# Fitting a minibinder to a CBS domain protein

A phenylalanine sits in a loop on the surface of a CBS domain-containing protein from Myxococcia, with greasy neighbours nearby and charged residues around them. This patch is the target for our 76-residue helical minibinder. Every structure and outcome here is computed, with no experiment to confirm it.

Target sequence: MSSSDRPIRDFMTPSVHTISMESTLPEARNLMQEHGIRHLPVLDEGKLVGLLSDRDLARLEGFPMVDFNLVSVPDAMSEQPYVVSPDTAALEVVRTMRDQRYGSAIVTEAGKVVGVFTTTDALRALADEWS

Starting binder: MSADERRREREVRRAWRRLRRRAAESLEKYGSQPESARIAREIIEEGDRAIEESPDPAFTAKLAIILLKQLLIALQ

Co-folded model of the target and the binder:
Amino acid sequence: MSSSDRPIRDFMTPSVHTISMESTLPEARNLMQEHGIRHLPVLDEGKLVGLLSDRDLARLEGFPMVDFNLVSVPDAMSEQPYVVSPDTAALEVVRTMRDQRYGSAIVTEAGKVVGVFTTTDALRALADEWS
Amino acid sequence: MSADERRREREVRRAWRRLRRRAAESLEKYGSQPESARIAREIIEEGDRAIEESPDPAFTAKLAIILLKQLLIALQ
């Protein structure tokens, strides 16, 4: 199978760090820094309800009057993350991320988050192919 | 962005402008504790700038909600 036909599960990061809607933004920032990750799926009782990104946090951090201790995860998160199945063609995912300017795709199966595919994952796949 | 998201964003912008105007009038006429008044004025200035200058409607809606909550706290 050529790389253009391969499913996104072959390239995704399956070890997904998530947070709950009740987490704080400082906790989310700490988790991102600890694990070197830029996107956190947000769960409510195990179900995906949004995506919190370091770009969203950084944009809020650019406003001095925003008090991060008063901002909730639902306030800061995107409610419409880009979601795909594990069987979605990786090339299609990459094209959609490029065209819609998504930083990641959340991979779900049977309603559960099973992975994430980031621009870093895309660069890794490209670097592997060029080597 | 969906039509629903654009409509919500416009509603939030209108709510921000209305509430910040009433807050500014209240601060001018009656005042509050000096530190609370200073914080409220800074939130109003930051919100006006961010909401008018933001190129991203979804982010603008988030920011407006956040600043409205903080403005209400500061005015208590």

At the start, the binder's third helix does most of the touching. Its Phe59, Leu63 and Ile66 cover a patch formed by the target's Leu60, Phe63, Val66 and Val71, while its Lys62, Lys69 and Gln70 add polar contacts. The second helix leans on the target's Phe63 and Met65. Every mutation below is in the binder, and each variant is made from, and compared with, the best design so far.

## 1. A50Y, F59W, I66W

What would you expect if A50Y, F59W and I66W were applied together?

Result: Expect much weaker binding. Binder Ala50 and Phe59 originally touch target Phe63, and binder Ile66 nestles among target Leu60, Val66 and Val71. With all three enlarged, the binder cannot be placed reliably. The bulky rings probably crowd the interface, though no single one can be blamed.

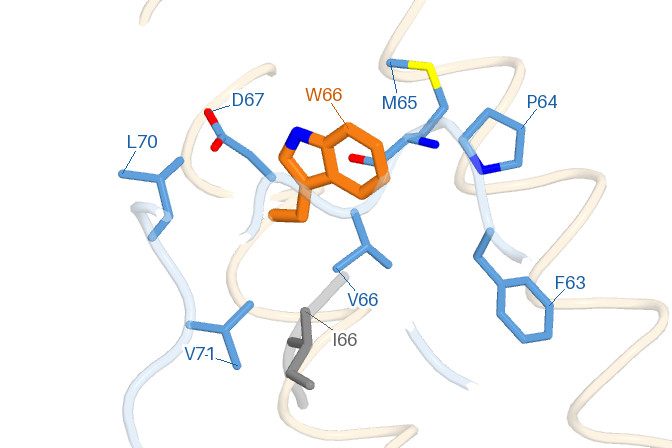
I66W laid onto the earlier pose near target Phe63, Val66, Leu70 and Val71, with the old side chain gray, the new one orange and target residues blue. The close-ups each come from a single predicted structure, whose polar contacts are dashed; the description keeps to bonds found in a majority of the models.

## 2. E11H, A15K, E46D

Does the E11H, A15K, E46D variant retain less affinity than the best design so far?

Result: No, it is predicted to hold much more, and it becomes the best design so far. Positions 11 and 15, in the first helix, previously had no lasting contact. Now His11 hydrogen-bonds to target Glu79 and touches Gln80, while Lys15 forms a salt bridge with Glu79. Trading an acid for a hydrogen-bond donor and adding a positive charge plausibly suits this acidic spot.

The pose also shifts. The shorter Asp46 gives up target Phe63 and Met65, and binder Ser2 and Asp4 reach target Gln100. The three mutations share the credit.

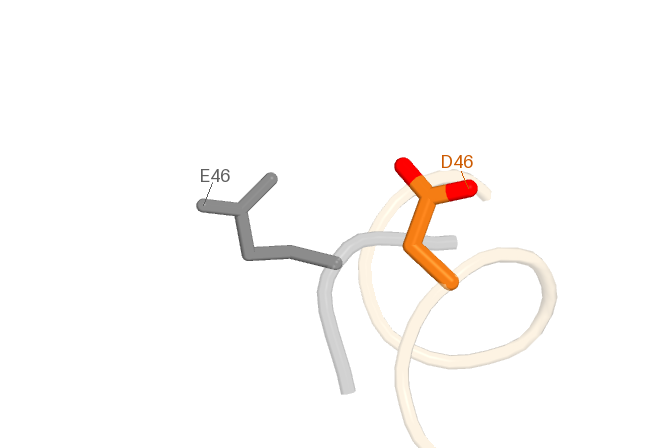
E46D, with the old binder laid onto the new pose and no target residue close enough to draw.

## 3. A3E, D4A, A74R

Do A3E, D4A and A74R improve complementarity at the interface?

Result: Yes, predicted binding improves, and these mutations are carried forward in the new best design so far. Glu3, like the alanine before it, only grazes target Gln100. Ala4 keeps its backbone hydrogen bond to Gln100 but loses the aspartate's bond to target Tyr102. Arg74, in the third helix, newly brushes target Asp67 and Leu70. These contacts do not clearly explain the gain.

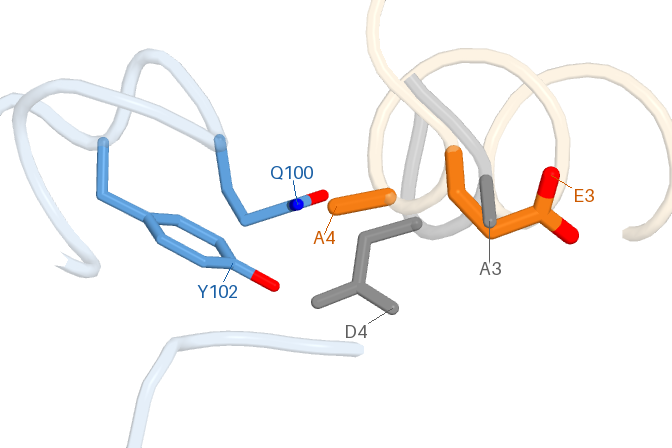
D4A and A3E beside target Gln100 and Tyr102.

## 4. S2T, Q33N, K69A

Do S2T, Q33N and K69A compromise binding?

Result: No, predicted binding is intact, and the best design so far stays. Thr2 keeps the serine's hydrogen bond to the backbone of target Gln100 and also touches Arg101. Loop position 33 stays off the interface. Ala69 loses the salt bridge to target Asp75, but binder Lys15 picks one up there, which may compensate.

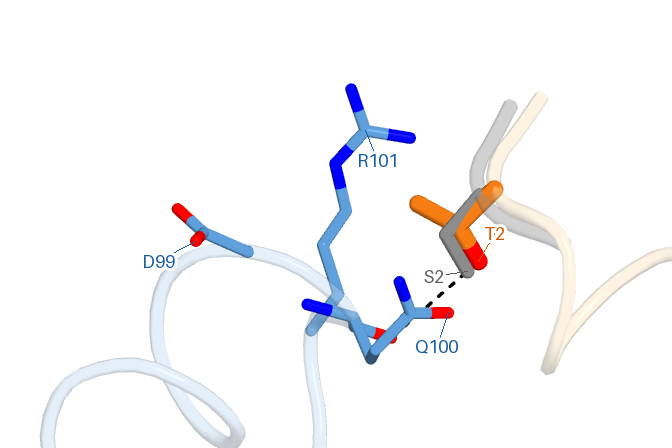
S2T beside target Asp99, Gln100 and Arg101.

## 5. R8E, I66V, K69A

Does the R8E, I66V, K69A variant bind more tightly than the best design so far?

Result: No, modelled binding is essentially unchanged, so nothing is carried forward. Position 8 makes only glancing contacts with either charge. Val66 keeps target Val71 and Asp75, trading Leu60 for the target's Val66, so a slightly smaller hydrophobic side chain seems acceptable. Lys69's salt bridge again looks dispensable, though binder Lys62 gains one with target Asp56.

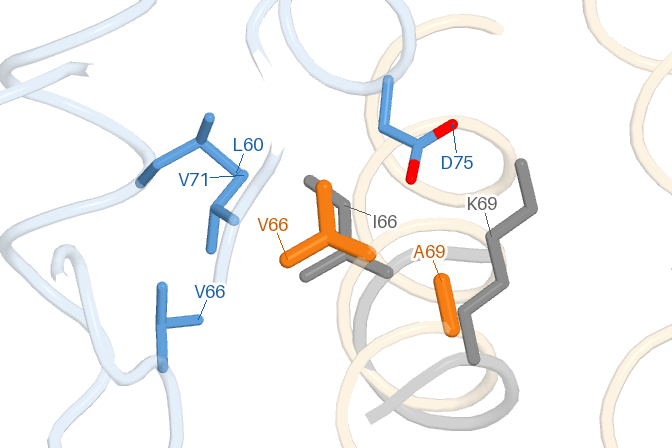
I66V and K69A with target Leu60, Val66, Val71 and Asp75.

## 6. S2G, E3S, F59Y

What would you expect from S2G, E3S and F59Y?

Result: Expect weaker binding, likely. Gly2 and Ser3 let go of target Gln100, including the hydrogen bond Ser2 made. Tyr59 still meets target Arg59 and Phe63 but loses Leu60, perhaps because its hydroxyl is unwelcome beside a leucine. Either region could account for the drop.

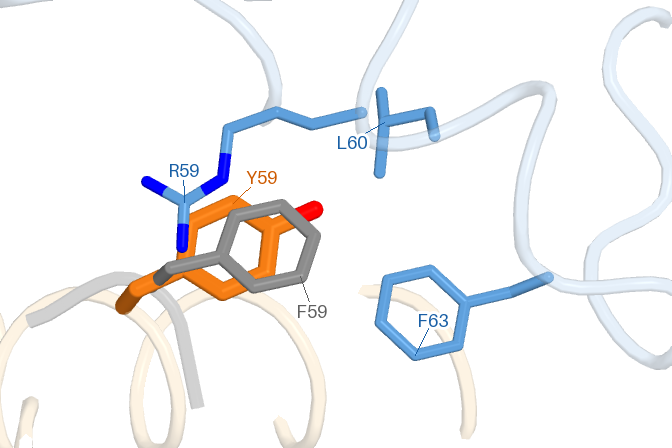
F59Y with target Arg59, Leu60 and Phe63.

## 7. L67H, K69N, Q70V

Does the L67H, K69N, Q70V variant retain less affinity?

Result: Yes, much less is predicted. Binder Leu67 lies against target Met65 and Val66, and the more polar histidine leaves both. Val70 still touches target Leu70 but lacks the amide with which Gln70 bonds to the backbone of target Met65 and Asp67. Asn69 keeps a hydrogen bond to target Asp75. Since alanine is tolerated at 69, positions 67 and 70 are the likelier causes.

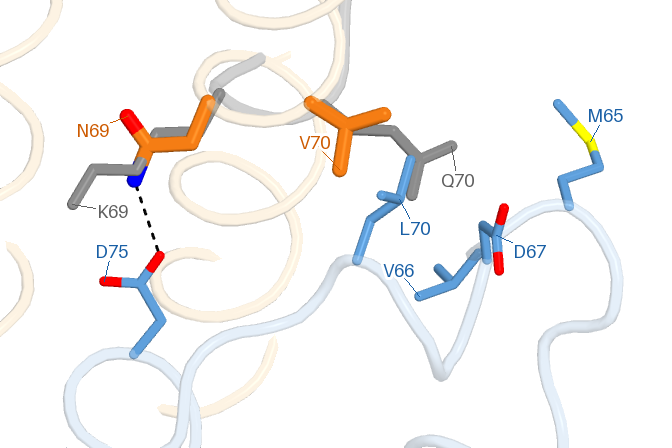
Q70V and K69N with target Met65, Asp67, Leu70 and Asp75.

## 8. E3Q, K15T, L63M

Do E3Q, K15T and L63M improve the fit to the target?

Result: No, predicted binding worsens sharply. Gln3 gains a backbone hydrogen bond to target Gln100, but the short, neutral Thr15 loses the salt bridge to Glu79. Met63 extends beyond target Phe63 to Leu60 and Val66, while binder Phe59 loses Leu60 and binder Gln70 loses its bond to Met65. The methionine may be displacing its neighbours, and the lost charge may also matter.

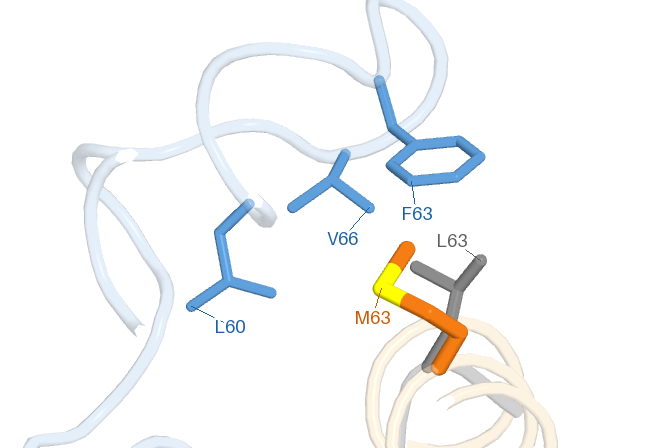
L63M with target Leu60, Phe63 and Val66.

## 9. S2T, R8E, H11K

Is binding compromised by S2T, R8E and H11K?

Result: No, computed binding holds about level, and the best design so far is kept. Lys11 replaces the histidine's hydrogen bond to target Glu79 with a salt bridge and still touches Gln80, so either residue seems to serve. Thr2 stays against target Gln100 without the hydrogen bond, and Glu8 settles against target Ser78.

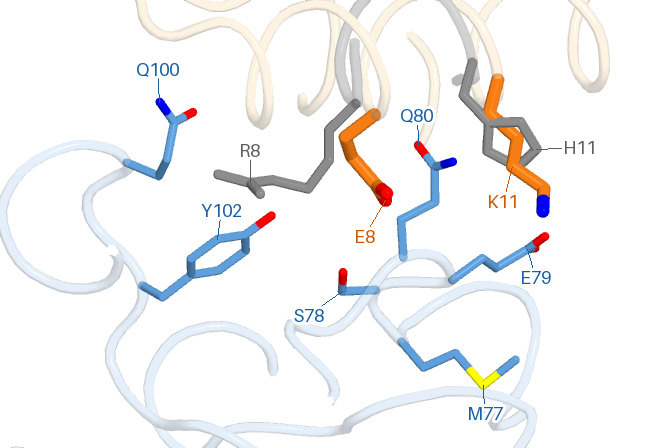
R8E and H11K with target Ser78, Glu79, Gln80 and Tyr102.

## 10. E5V, K62I, L63I

Does the E5V, K62I, L63I variant bind more tightly?

Result: No, predicted binding is far weaker. Val5 cannot form the salt bridge that Glu5 makes with target Arg101. Ile62 cannot donate the lysine's hydrogen bond to the backbone of target Ala76, and only skims Asp75. Ile63 still touches target Phe63. The lost polar links are a plausible cause.

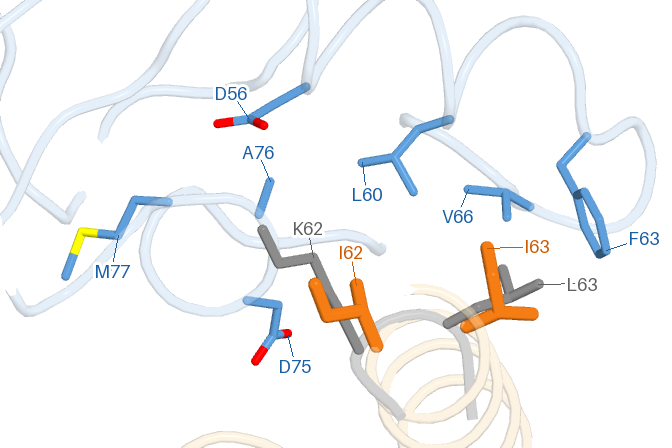
K62I and L63I with target Leu60, Phe63, Asp75 and Ala76.

## 11. F59R, L63Q, I65P

What would you expect if F59R, L63Q and I65P were introduced?

Result: Expect far weaker binding, probably. No dependable binding geometry emerges. Two hydrophobic partners of target Phe63 turn polar, and one of them brings a positive charge near target Arg59. Binder Ile65 only skims target Asp75, but a proline there could distort the third helix. Any of these might be enough.

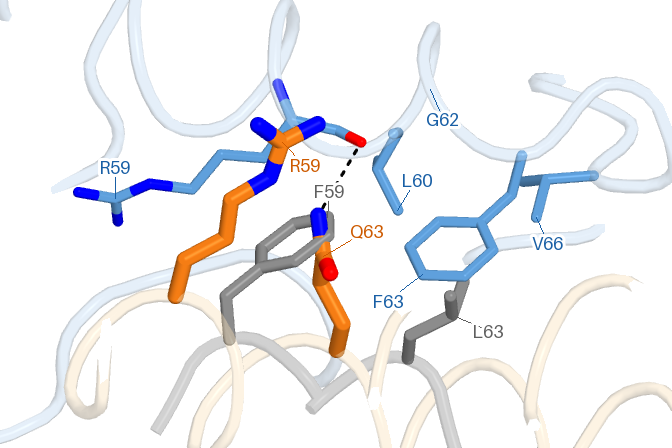
F59R and L63Q with target Arg59, Leu60, Phe63 and Val66.

## 12. E3S, E5K, I65L

Does the E3S, E5K, I65L variant retain less affinity?

Result: Yes, it is predicted to retain less. Ser3 still grazes target Gln100, and Leu65 gives up only a faint contact with target Asp75. The clearest change is at position 5, where lysine loses the glutamate's salt bridge to target Arg101 and may be repelled by it.

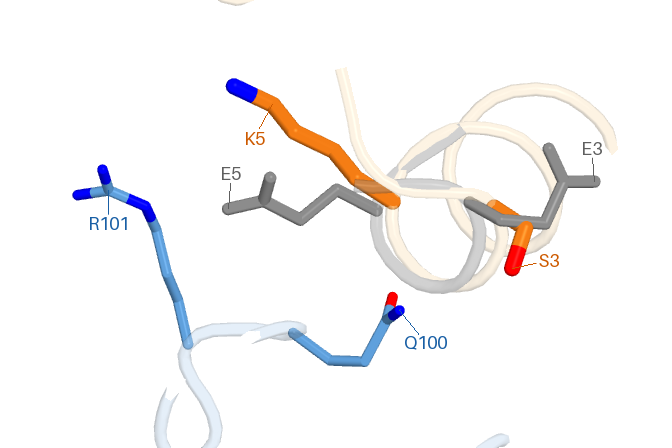
E3S and E5K beside target Gln100 and Arg101.

## 13. E5R, R8N, L63I

Do E5R, R8N and L63I improve complementarity?

Result: No, modelled binding worsens. Arg5 loses contact with target Arg101, as might be expected of like charges. Asn8 gains a backbone hydrogen bond to target Gln80. Ile63 keeps the leucine's contact with target Phe63, though binder Gln70 slips off target Leu70. The missing acid at 5 is again a suspect, but isoleucine is not cleared.

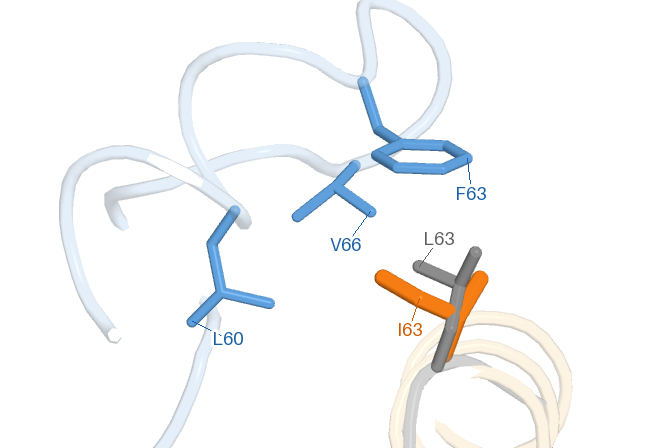
L63I with target Leu60, Phe63 and Val66.

## 14. E3L, F59Y, L67K

Do E3L, F59Y and L67K compromise binding?

Result: Yes, predicted binding is badly compromised. Leu3 gains a backbone hydrogen bond to target Gln100. Tyr59 bonds to the backbone of target Arg59 but leaves Leu60 and Phe63. Lys67 only brushes target Met65 and Val66, and binder Gln70 loses much of its hold on that stretch. New hydrogen bonds apparently do not repay the lost hydrophobic contact.

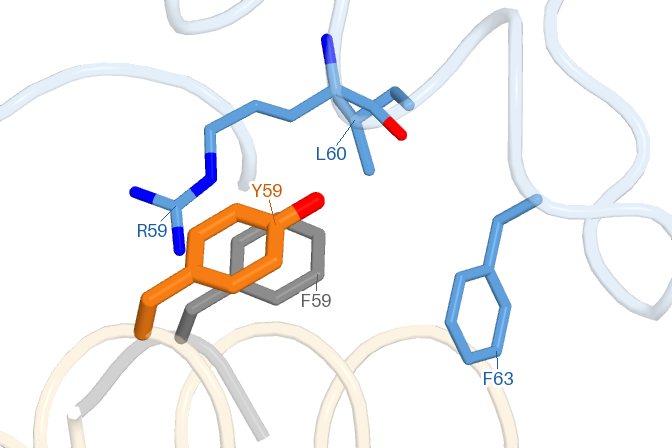
F59Y beside target Arg59, Leu60 and Phe63.

## 15. K62S, L63W, I65R

Does the K62S, L63W, I65R variant bind more tightly?

Result: No, binding is predicted to be much weaker, with no trustworthy placement on the target. Serine is probably too short to reach target Ala76 as Lys62 does, and tryptophan may be too large for the leucine's place against target Phe63. Arg65 adds a charge near target Asp75, but its effect cannot be separated out.

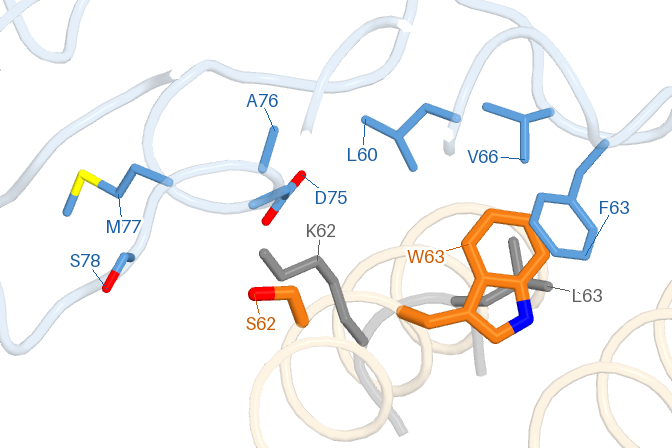
K62S and L63W with target Leu60, Phe63, Ala76 and Met77.

## 16. E5S, R8K, K15Q

What would you expect from E5S, R8K and K15Q?

Result: Expect weaker binding. Ser5 drops the salt bridge to target Arg101, and Gln15 trades the one to target Glu79 for a faint touch. Lys8 stays peripheral, like the arginine. Neutralizing both charge pairs probably explains the decline.

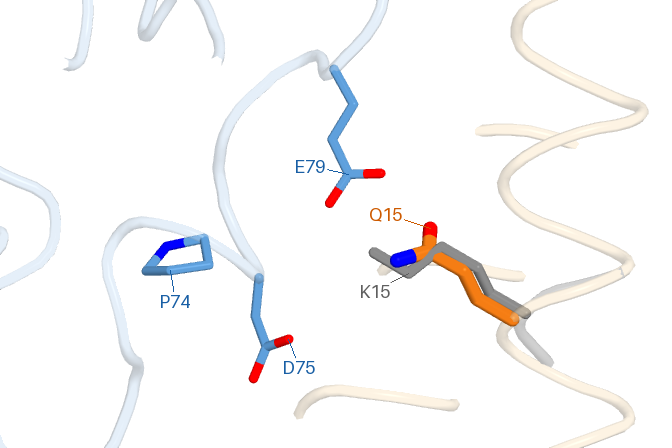
K15Q near target Pro74, Asp75 and Glu79.

## What this target wants

The best design overall is variant 3, which carries A3E, D4A, E11H, A15K, E46D and A74R. It has a confidently modelled interface and is predicted to bind far better than the starting design.

Final binder: MSEAERRRERHVRRKWRRLRRRAAESLEKYGSQPESARIAREIIEDGDRAIEESPDPAFTAKLAIILLKQLLIRLQ

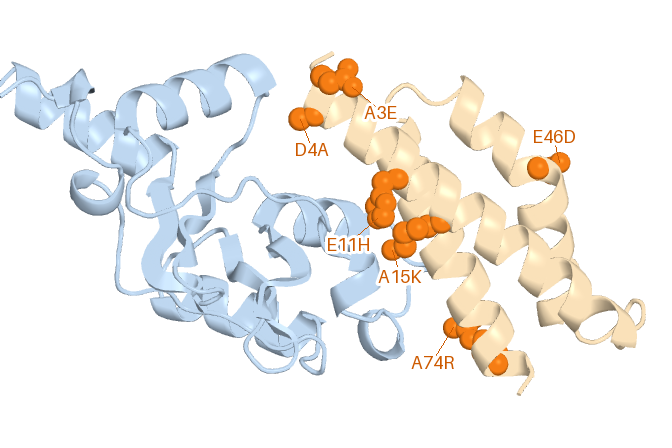
The final complex, with the target pale blue, the binder pale orange and side chains that differ from the start as orange spheres.

Because mutations arrive in threes, preferences at single positions are inferences. On the binder's third helix, the predictions favor a hydrophobic face of Phe59, Leu63, Ile66 (or valine) and Leu67 over the target's Leu60, Phe63, Met65, Val66 and Val71. Beside it, they favor long hydrogen-bond donors that reach the target's backbone: binder Lys62 to Ala76, and binder Gln70 to Met65 and Asp67.

On the first helix, they favor matched charges and polar partners: Glu5 opposite target Arg101, and histidine or lysine at 11 with Lys15 near target Glu79. Serine or threonine at binder position 2 suits target Gln100, while binder positions 8 and 69 look more forgiving.

The predictions argue against tryptophan or polar replacements on the hydrophobic face, even tyrosine at 59, and against proline in the third helix. They also disfavor giving up the acid at binder position 5 or the lysines at 15 and 62.